Client: I have an 83-residue minibinder against a Streptococcus HPA2-like acetyltransferase. How does it sit?

The target sequence is: MIGLCRVISDGLTIAYIQDILIRPEFQNKGLGSHLIKDISQQLEGIRQIVLITDATSKTIAFYEANQLKVLDEYGCVGFMKLNDNL

The starting design is: QPDPDPDDVYVYLKALTPDPDAPPGDGDDPGFRETLLILRLKNDQLEVISVEGVSSPEEAEEFLKEIREFIKEFGGENAPFDV

Predicted complex (target, then binder):
């Protein structure tokens, strides 16, 4: 296995992209974009597709190239609580 | 495909696996095969409800074990996000 995309959803209103993982030796070859394009077809009936990721320029550019936008472009912000005891 | 139930949780697993019989990619890159699994959590039971790219329920269960190992190895704090 060289790549994996994992999504969690109710099938209707929201889908959360939990993982997009590619082995280091196969990165920067368009495989991540292939995974997200393929999964987007599976998610076409779902109102919102969301994720939380690192705020590096490389990662932002990757998701923007795949039709996702930062929340600010929708006039939105995100909130997160980390449960550090787990 | 069954209609979604808003009381259910679905997990979509799309995987890429090296396949020496697949056409090679760009340059010397190996070919790969694609597998899609859709799981449903209903009444505390996790079940496979859709499969693409595997030929049997036994193969799907074996592939789920591979996925769990891959996430354990490359998921979490040490796993980079990809481009």
């Amino acid at each position: 296995m060289i790549g994996l995309c994992r999504v969690i959803s109710d099938g209707l209103t929201i889908a959360y992209i939990q993982d997009i993982l590619i082995r280091p030796e196969f990165q920067n070859k368009g495989l991540g974009s292939h995974l997200i394009k393929d999964i987007s077809q599976q998610l076409e009936g779902i109102r919102q597709i969301v994720l939380i990721t690192d705020a590096t320029s490389k990662t932002i550019a990757f998701y923007e190239a795949n039709q996702l936008k930062v929340l600010d472009e929708y006039g939105c912000v995100g909130f997160m609580k980390l449960n550090d005891n787990l | 495909q069954p209609d979604p139930d808003p009381d259910d949780v679905y997990v979509y697993l799309k995987a890429l696996t090296p396949d020496p019989d697949a056409p090679p990619g760009d340059g010397d890159d190996p070919g790969f095969r694609e597998t899609l699994l859709i799981l449903r959590l209903k009444n505390d039971q996790l079940e496979v409800i859709s499969v693409e790219g595997v030929s049997s329920p036994e193969e799907a269960e074996e592939f789920l074990k591979e996925i769990r190992e891959f996430i354990k190895e490359f998921g979490g704090e040490n796993a980079p996000f990809d481009v």

Consultant: The structures and outcomes here are all computed, so each verdict reflects a predicted interface and no measured affinity.

The binder's first strand pairs with a target strand, with backbone hydrogen bonds from binder Tyr10, Tyr12, Lys14 and Leu16 to target Ser9, Val7, Cys5, Gly3 and Ile2. Side chains from the binder's first two strands meet the target's helical face, from Leu31 to Leu43. The binder's first helix covers target Met1, Leu4, Arg6 and Arg23. Each round is compared with the parent, meaning the best design so far.

Client: What happens with asparagine in place of both Gln1 and Leu16, and leucine in place of Glu66?

Consultant: The combination is predicted to be damaging, so the parent stays. Binder Asn16 keeps the backbone hydrogen bonds but loses leucine's packing against target Gly3, Leu31 and Leu35. Binder positions 1 and 66 hardly engage the target. A polar amide on a hydrophobic patch is the likely cost, though this round doesn't isolate it.

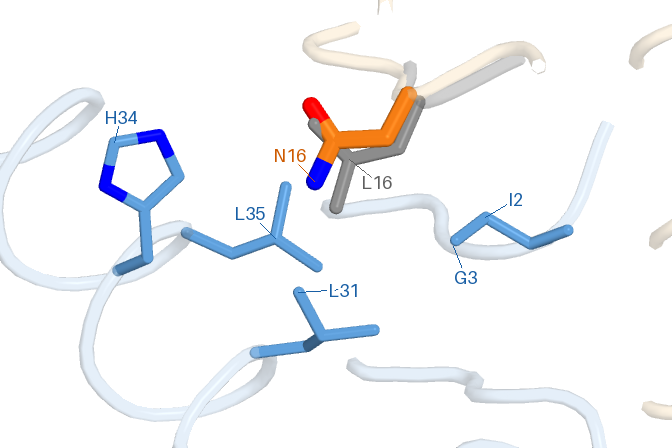
Asparagine (orange) in place of binder Leu16 (gray), with target Ile2, Gly3, Leu31 and Leu35 in blue. In every panel, a dashed line is a polar contact in that particular model; a bond that most other predictions lack is treated as absent in the text.

Client: And tyrosine in place of Phe81?

Consultant: It scores level with the parent and isn't kept. In the binder's second helix, phenylalanine only grazes target Ile20, Ile52 and Thr53. Tyrosine adds a hydroxyl and brushes a somewhat different patch, just as lightly.

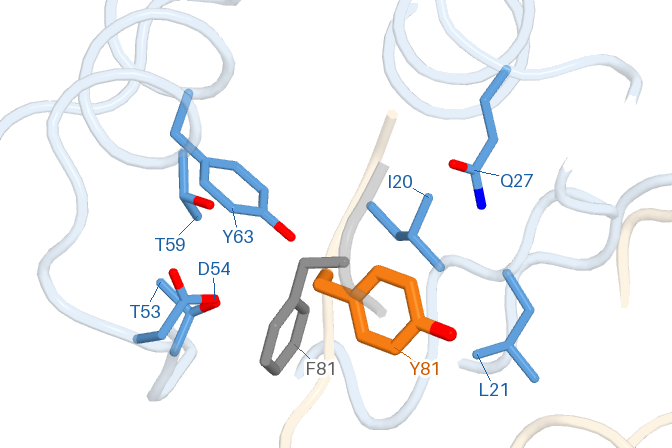
Tyrosine in place of binder Phe81, with target Ile20, Gln27, Thr53, Asp54 and Tyr63.

Client: What about alanine in place of Val11, valine in place of Ile67 and leucine in place of Phe81?

Consultant: That scores far below the parent and is dropped. In the parent, binder Val11 rests against target Arg6, and binder Ile67 against target Met1 and Leu4. Shrinking both may weaken the packing, but the variant can't be placed reliably, so there are no new contacts to confirm that.

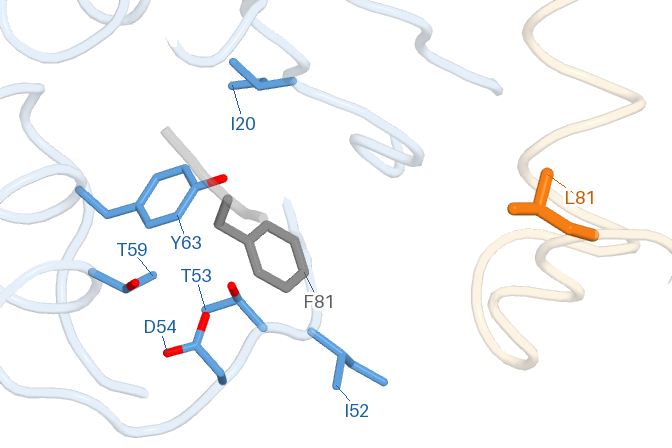
Leucine in place of binder Phe81, overlaid on the parent's pose, with target Ile20, Ile52 and Thr53.

Client: How does tyrosine in place of Glu66 fare?

Consultant: It is predicted to be tolerated, without gain, and the parent stands. This position in the binder's first helix merely skims target Met1, whether it carries an acid or an aromatic ring.

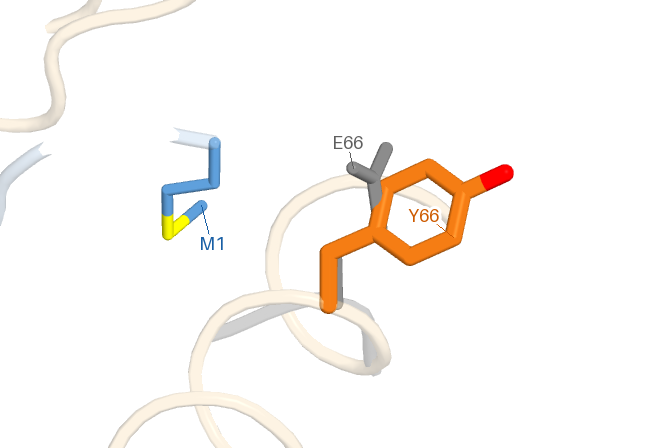
Tyrosine in place of binder Glu66, with target Met1.

Client: Suppose we take arginine in place of Tyr10, isoleucine in place of Leu16 and tryptophan in place of Asp82?

Consultant: The prediction is about the same, and none is adopted. Binder Arg10 retains the hydrogen bond to target Ser9, which runs through the backbone. Binder Ile16 keeps its strand pairing and still meets target Ile2 and Leu35, though not Leu31. Compared with asparagine, that suggests hydrophobic character matters there. Binder Trp82 stays peripheral.

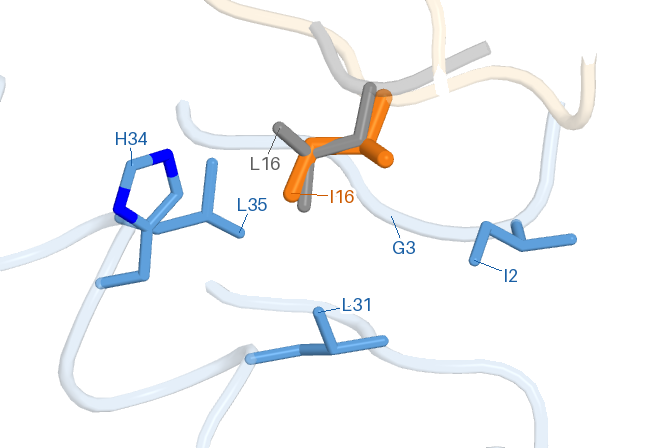
Isoleucine in place of binder Leu16, with target Ile2, Gly3, Leu31 and Leu35.

Client: What does glutamine in place of Phe63 do?

Consultant: It is predicted to be advantageous, and the Gln63 design becomes the parent. Phenylalanine, in the binder's first helix, lies against target Met1, whereas glutamine scarcely reaches it. Meanwhile, binder Glu73 gains a salt bridge to target Arg23. Perhaps removing the ring lets the helix settle differently, since the local contact alone doesn't explain the gain.

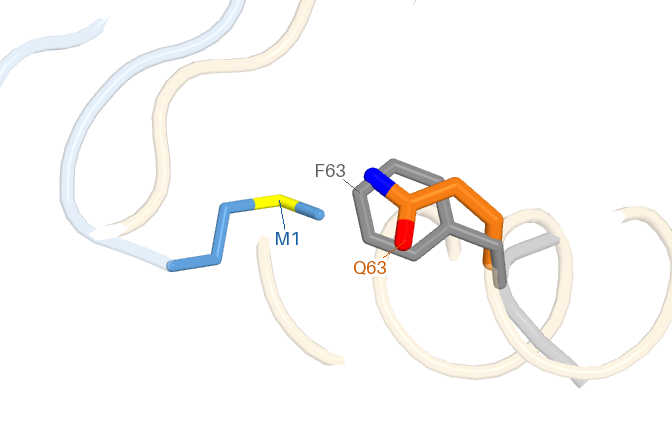
Glutamine in place of binder Phe63, with target Met1.

Client: On this parent, what about tyrosine in place of Phe81?

Consultant: It comes out even and isn't retained. Binder Phe81 has no consistent partner here, while tyrosine leans on target Leu21, but that added contact brings no predicted benefit.

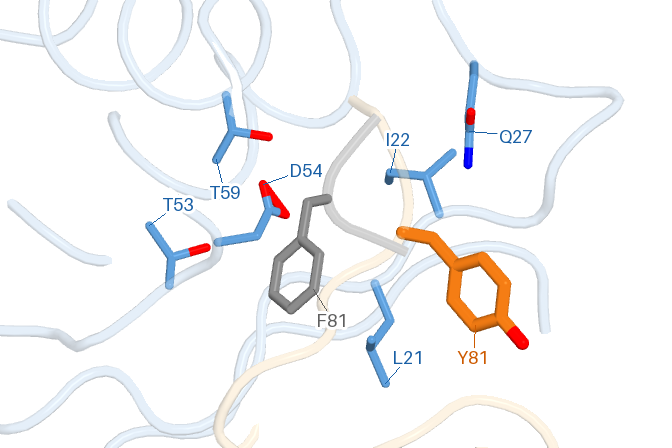
Tyrosine in place of binder Phe81, with target Leu21, Ile22, Gln27 and Thr59.

Client: And methionine in place of Phe32?

Consultant: That is predicted to be neutral, so phenylalanine stays. From the binder's second strand, either side chain covers target Ile2 and Leu31. A flexible hydrophobic chain apparently serves as well as the ring.

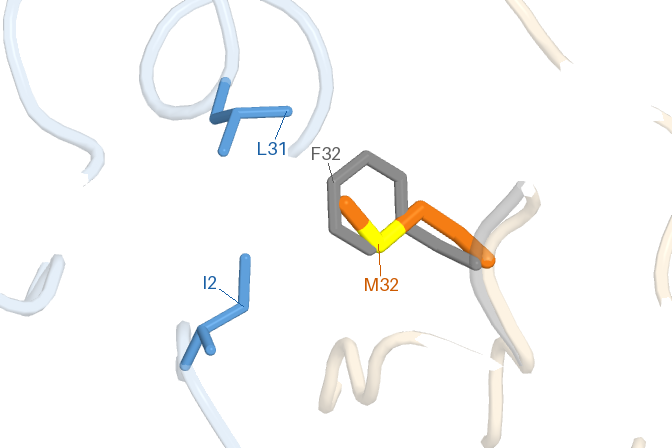
Methionine in place of binder Phe32, with target Ile2 and Leu31.

Client: How about isoleucine in place of Leu41, leucine in place of Gln63 and lysine in place of Phe81?

Consultant: The set scores alongside the parent and is left behind. Binder position 41 remains off the interface, and 63 remains at the fringe of target Met1. Binder Lys81 gains a backbone hydrogen bond to target Ile20, while binder Val11 and Thr17 lose their packing with target Arg6 and Met1.

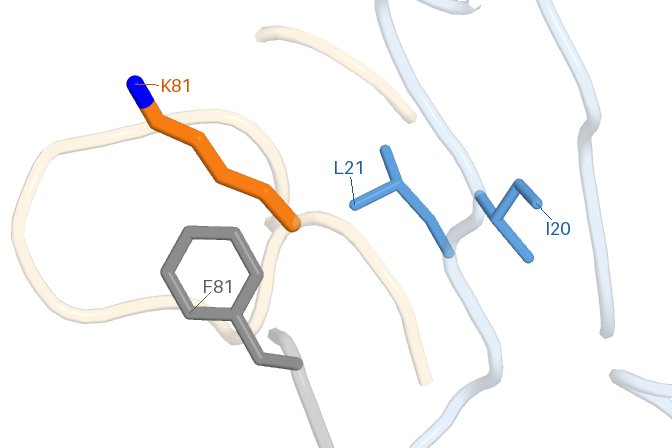
Lysine in place of binder Phe81, with the parent overlaid on the new pose beside target Ile20 and Leu21.

Client: What comes of methionine in place of Ile67, asparagine in place of Phe70 and tyrosine in place of Phe81?

Consultant: It is a poorer predicted binder, and the parent holds. Binder Phe70 spreads across target Met1, Ile2, Gly3, Leu4, Leu21 and Arg23. Asparagine offers only packing with target Met1 and a hydrogen bond to Arg23. Binder Met67 also loses target Leu4, while binder Tyr81 reaches target Thr59. Thinner hydrophobic cover from the first helix is a plausible cause, though the substitutions aren't separated.

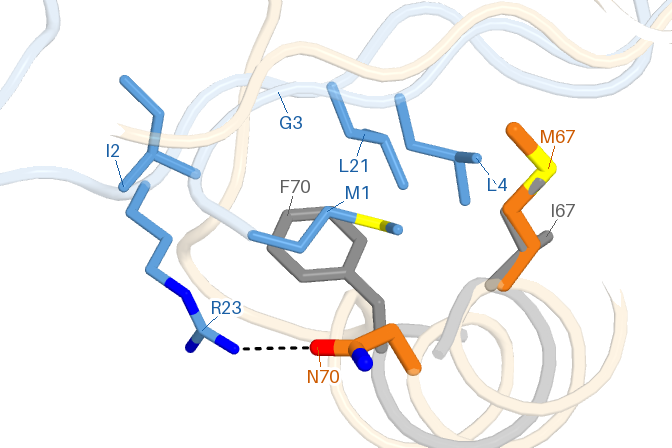
Asparagine in place of binder Phe70 and methionine in place of Ile67, with target Met1, Leu4, Leu21 and Arg23.

Client: What about proline in place of Tyr10, lysine in place of Val11 and threonine in place of Ile67?

Consultant: Together they are predicted to be severely damaging and are discarded. No dependable arrangement emerges, so I can only infer why. Proline lacks the backbone NH that could pair with target Ser9, lysine brings positive charge beside target Arg6, and threonine puts a hydroxyl by target Met1 and Leu4. Any of these could contribute.

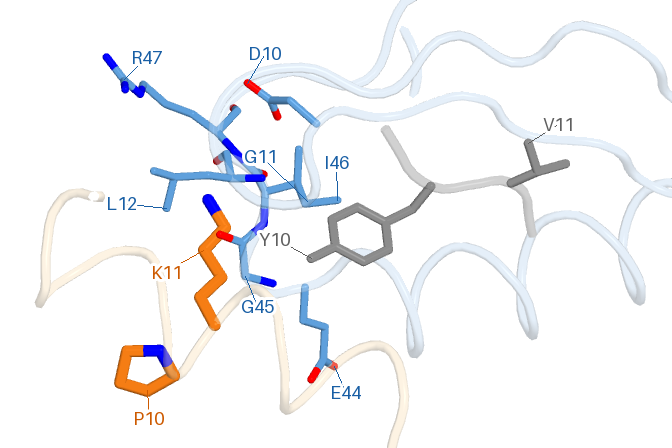
Proline in place of binder Tyr10 and lysine in place of Val11, overlaid on the parent's pose, with target Asp10, Gly11, Leu12 and Arg47.

Client: And methionine in place of both Ala15 and Ile71, with aspartate in place of Phe81?

Consultant: That is a much poorer predicted binder, so the parent remains. The contacts don't explain a drop this large. Binder Met15 still meets target Met1, binder Met71 still meets target Leu4 and Arg6, and binder Asp81 only brushes target Gln27 and Thr59. Binder Thr17 loses target Met1, but that also happens in a tolerated round.

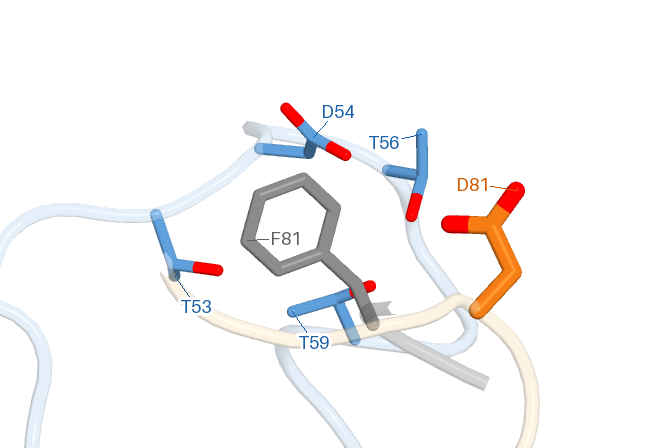
Aspartate in place of binder Phe81, with target Thr53, Asp54, Thr56 and Thr59.

Client: How does tryptophan in place of Phe32 compare?

Consultant: It is predicted to be tolerated, but no better, and isn't kept. The larger ring holds target Leu31 and gives up Ile2. The salt bridge from binder Glu73 to target Arg23 also disappears, which suggests that it is dispensable.

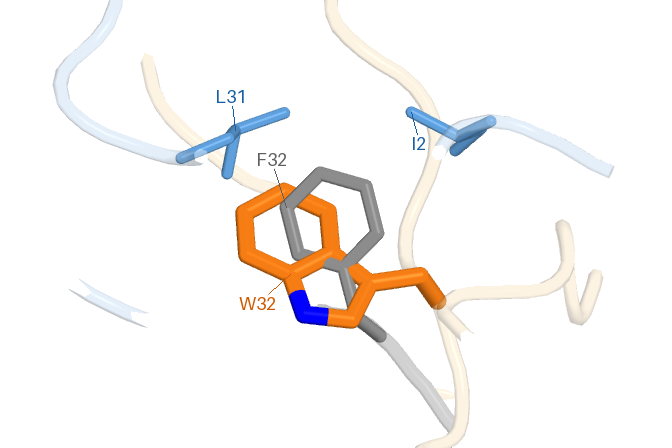
Tryptophan in place of binder Phe32, with target Ile2 and Leu31.

Client: What about leucine in place of Lys14, methionine in place of Phe32 and histidine in place of Pro80?

Consultant: This is a better predicted binder, and all three join Gln63 in the new parent. Binder Leu14 gives up lysine's salt bridge with target Asp38, keeps the backbone bond to Cys5 and the packing with Leu35 and Asp38, and adds target Ile39. Binder Met32 preserves the old contacts, and binder His80 lightly brushes target Tyr16, Gln18 and Ile52. Since methionine alone is neutral, leucine's fit to this largely hydrophobic patch is an attractive explanation, but histidine or the combination may matter too.

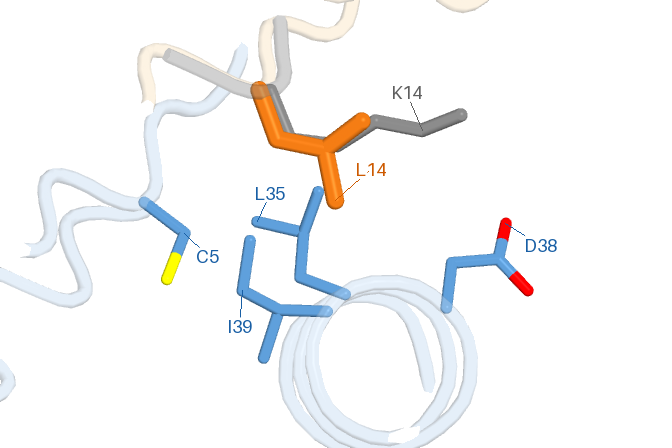
Leucine in place of binder Lys14, with target Cys5, Leu35, Asp38 and Ile39.

Client: What follows from tyrosine in place of Leu13, aspartate in place of Glu34 and leucine in place of Gln63?

Consultant: The variant scores on a par with the parent, which stays. Binder Tyr13 adds target Leu4 to its contact with Arg6. Binder Asp34 still hydrogen-bonds to target His34, and shortening the acid still leaves negative charge near target Asp38. Binder Leu63 makes only glancing contact with target Met1.

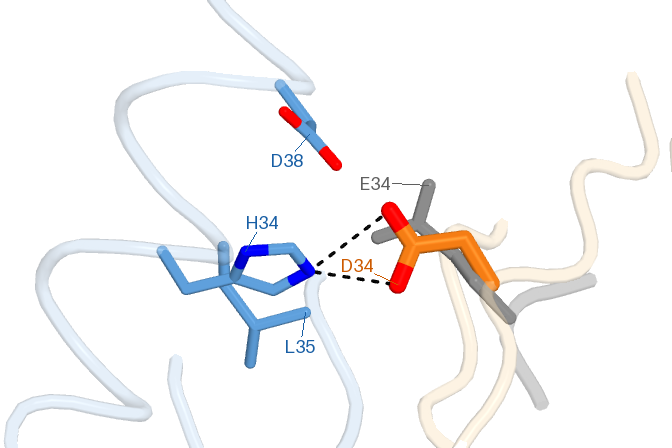
Aspartate in place of binder Glu34, with target His34, Leu35 and Asp38.

Client: And glutamate in place of Asp8, asparagine in place of Gln63 and phenylalanine in place of Ile67?

Consultant: They score below the parent and are set aside. Binder positions 8 and 63 stay marginal, and binder Phe67 still covers target Met1 and Leu4. The salt bridge to target Arg23 goes, as it does in some neutral rounds. The ring may be too bulky, but the contacts leave the cause open.

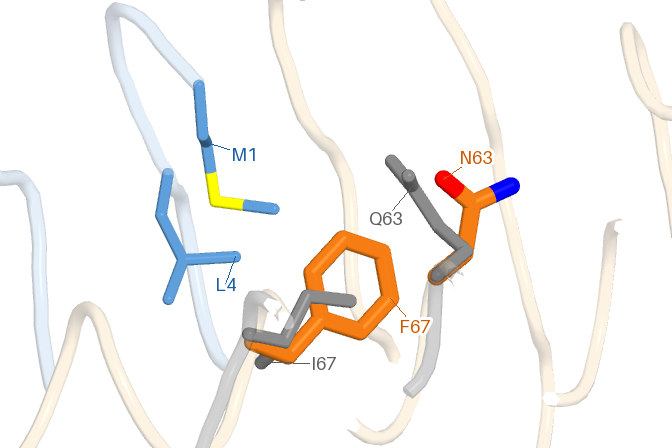
Phenylalanine in place of binder Ile67 and asparagine in place of Gln63, with target Met1 and Leu4.

Client: What does tyrosine in place of Leu14 do?

Consultant: It is predicted to be damaging, so leucine stays. Tyrosine keeps the strand pairing and gains a hydrogen bond to target Asp38, but loses target Ile39. Binder Met32 also slips off target Leu31. Lysine and tyrosine both make polar bonds to target Asp38 and miss Ile39, so compact hydrophobic packing seems worth more here than pairing with the acid.

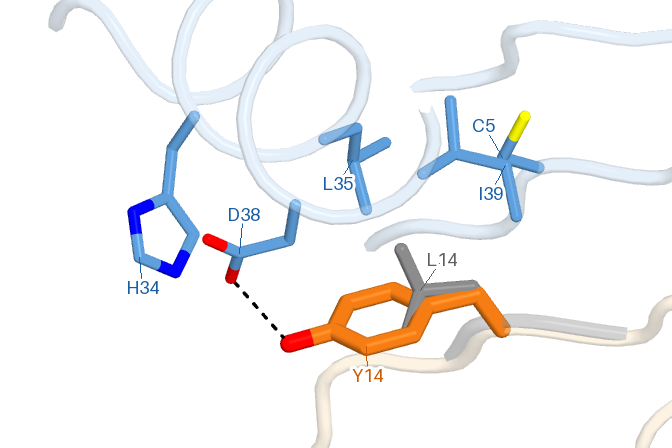
Tyrosine in place of binder Leu14, with target Cys5, Leu35, Asp38 and Ile39.

Client: How about histidine in place of Phe70?

Consultant: It scores below the parent and isn't adopted. Histidine still reaches target Met1, Leu4 and Leu21 but loses Ile2, Gly3 and Arg23, and binder Glu73 loses its salt bridge. As a lone substitution, it supports what asparagine suggests: this patch appears to prefer a broad, nonpolar ring.

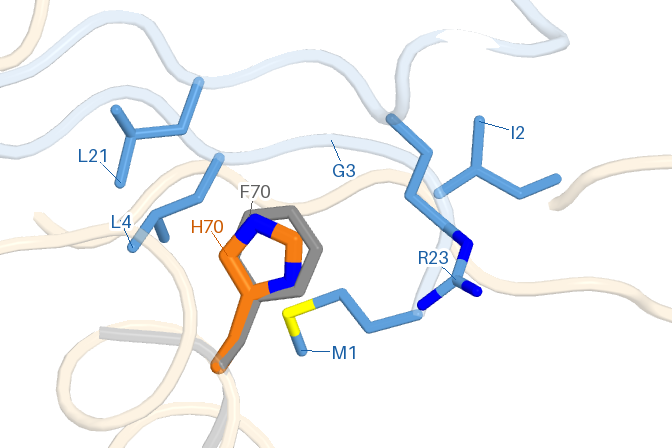
Histidine in place of binder Phe70, with target Met1, Ile2, Gly3, Leu4, Leu21 and Arg23.

Client: And tyrosine in place of Phe81 on the current parent?

Consultant: The prediction is essentially unchanged, and phenylalanine stays. Here binder Phe81 nestles against target Ile52 and Met80, whereas tyrosine just skims target Ile20. Losing that packing at no evident cost suggests it contributes little.

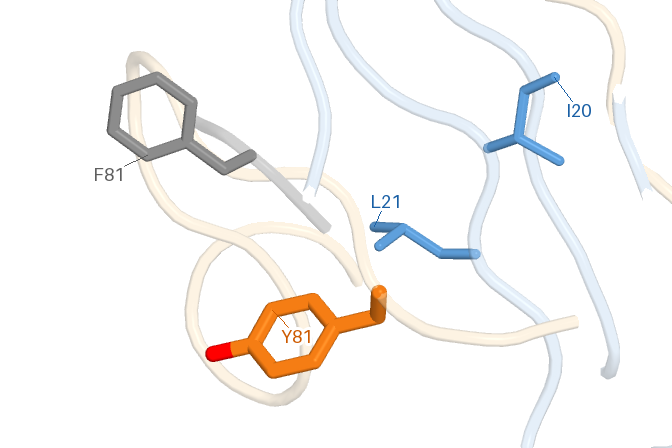
Tyrosine in place of binder Phe81, with the parent overlaid on the new pose beside target Ile20 and Leu21.

Client: Which design is best overall?

Consultant: The one with glutamine in place of Phe63, leucine in place of Lys14, methionine in place of Phe32 and histidine in place of Pro80. It scores above the starting design, and its interface is predicted with confidence.

Its sequence is: QPDPDPDDVYVYLLALTPDPDAPPGDGDDPGMRETLLILRLKNDQLEVISVEGVSSPEEAEEQLKEIREFIKEFGGENAHFDV

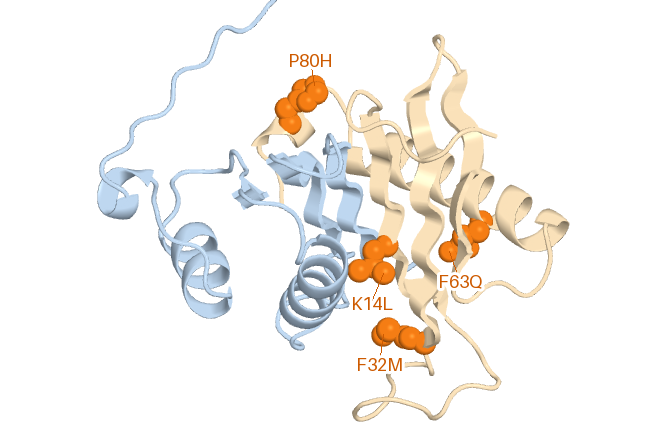
The final complex, with the target pale blue, the binder pale orange and side chains that differ from the start as orange spheres.

Client: So what does this target want from a binder?

Consultant: The predictions favor a paired strand flanked by hydrophobic packing. Binder positions 10, 12, 14 and 16 supply the backbone hydrogen bonds. Leucine is favored at binder position 14, against target Leu35 and Ile39, and leucine or isoleucine suits 16. Binder Tyr12 lies along the same target helix, though no substitution tests it. Binder position 32 accepts phenylalanine, methionine or tryptophan against target Leu31.

In the binder's first helix, they favor Phe70 over the patch around target Leu4 and Leu21, and glutamine rather than phenylalanine at binder position 63. Binder Ile67 looks worth keeping, although its replacements all come with other substitutions. The changes tried at binder positions 66 and 81 offer no gain.

They disfavor tyrosine at binder position 14 and smaller polar side chains at 70, and probably at 16. The largest predicted losses come from combinations that alter the first strand, at 11 or 15, together with Ile67 or Ile71, so those call for the most caution. An added hydrogen bond is not expected to repay lost hydrophobic packing at this interface.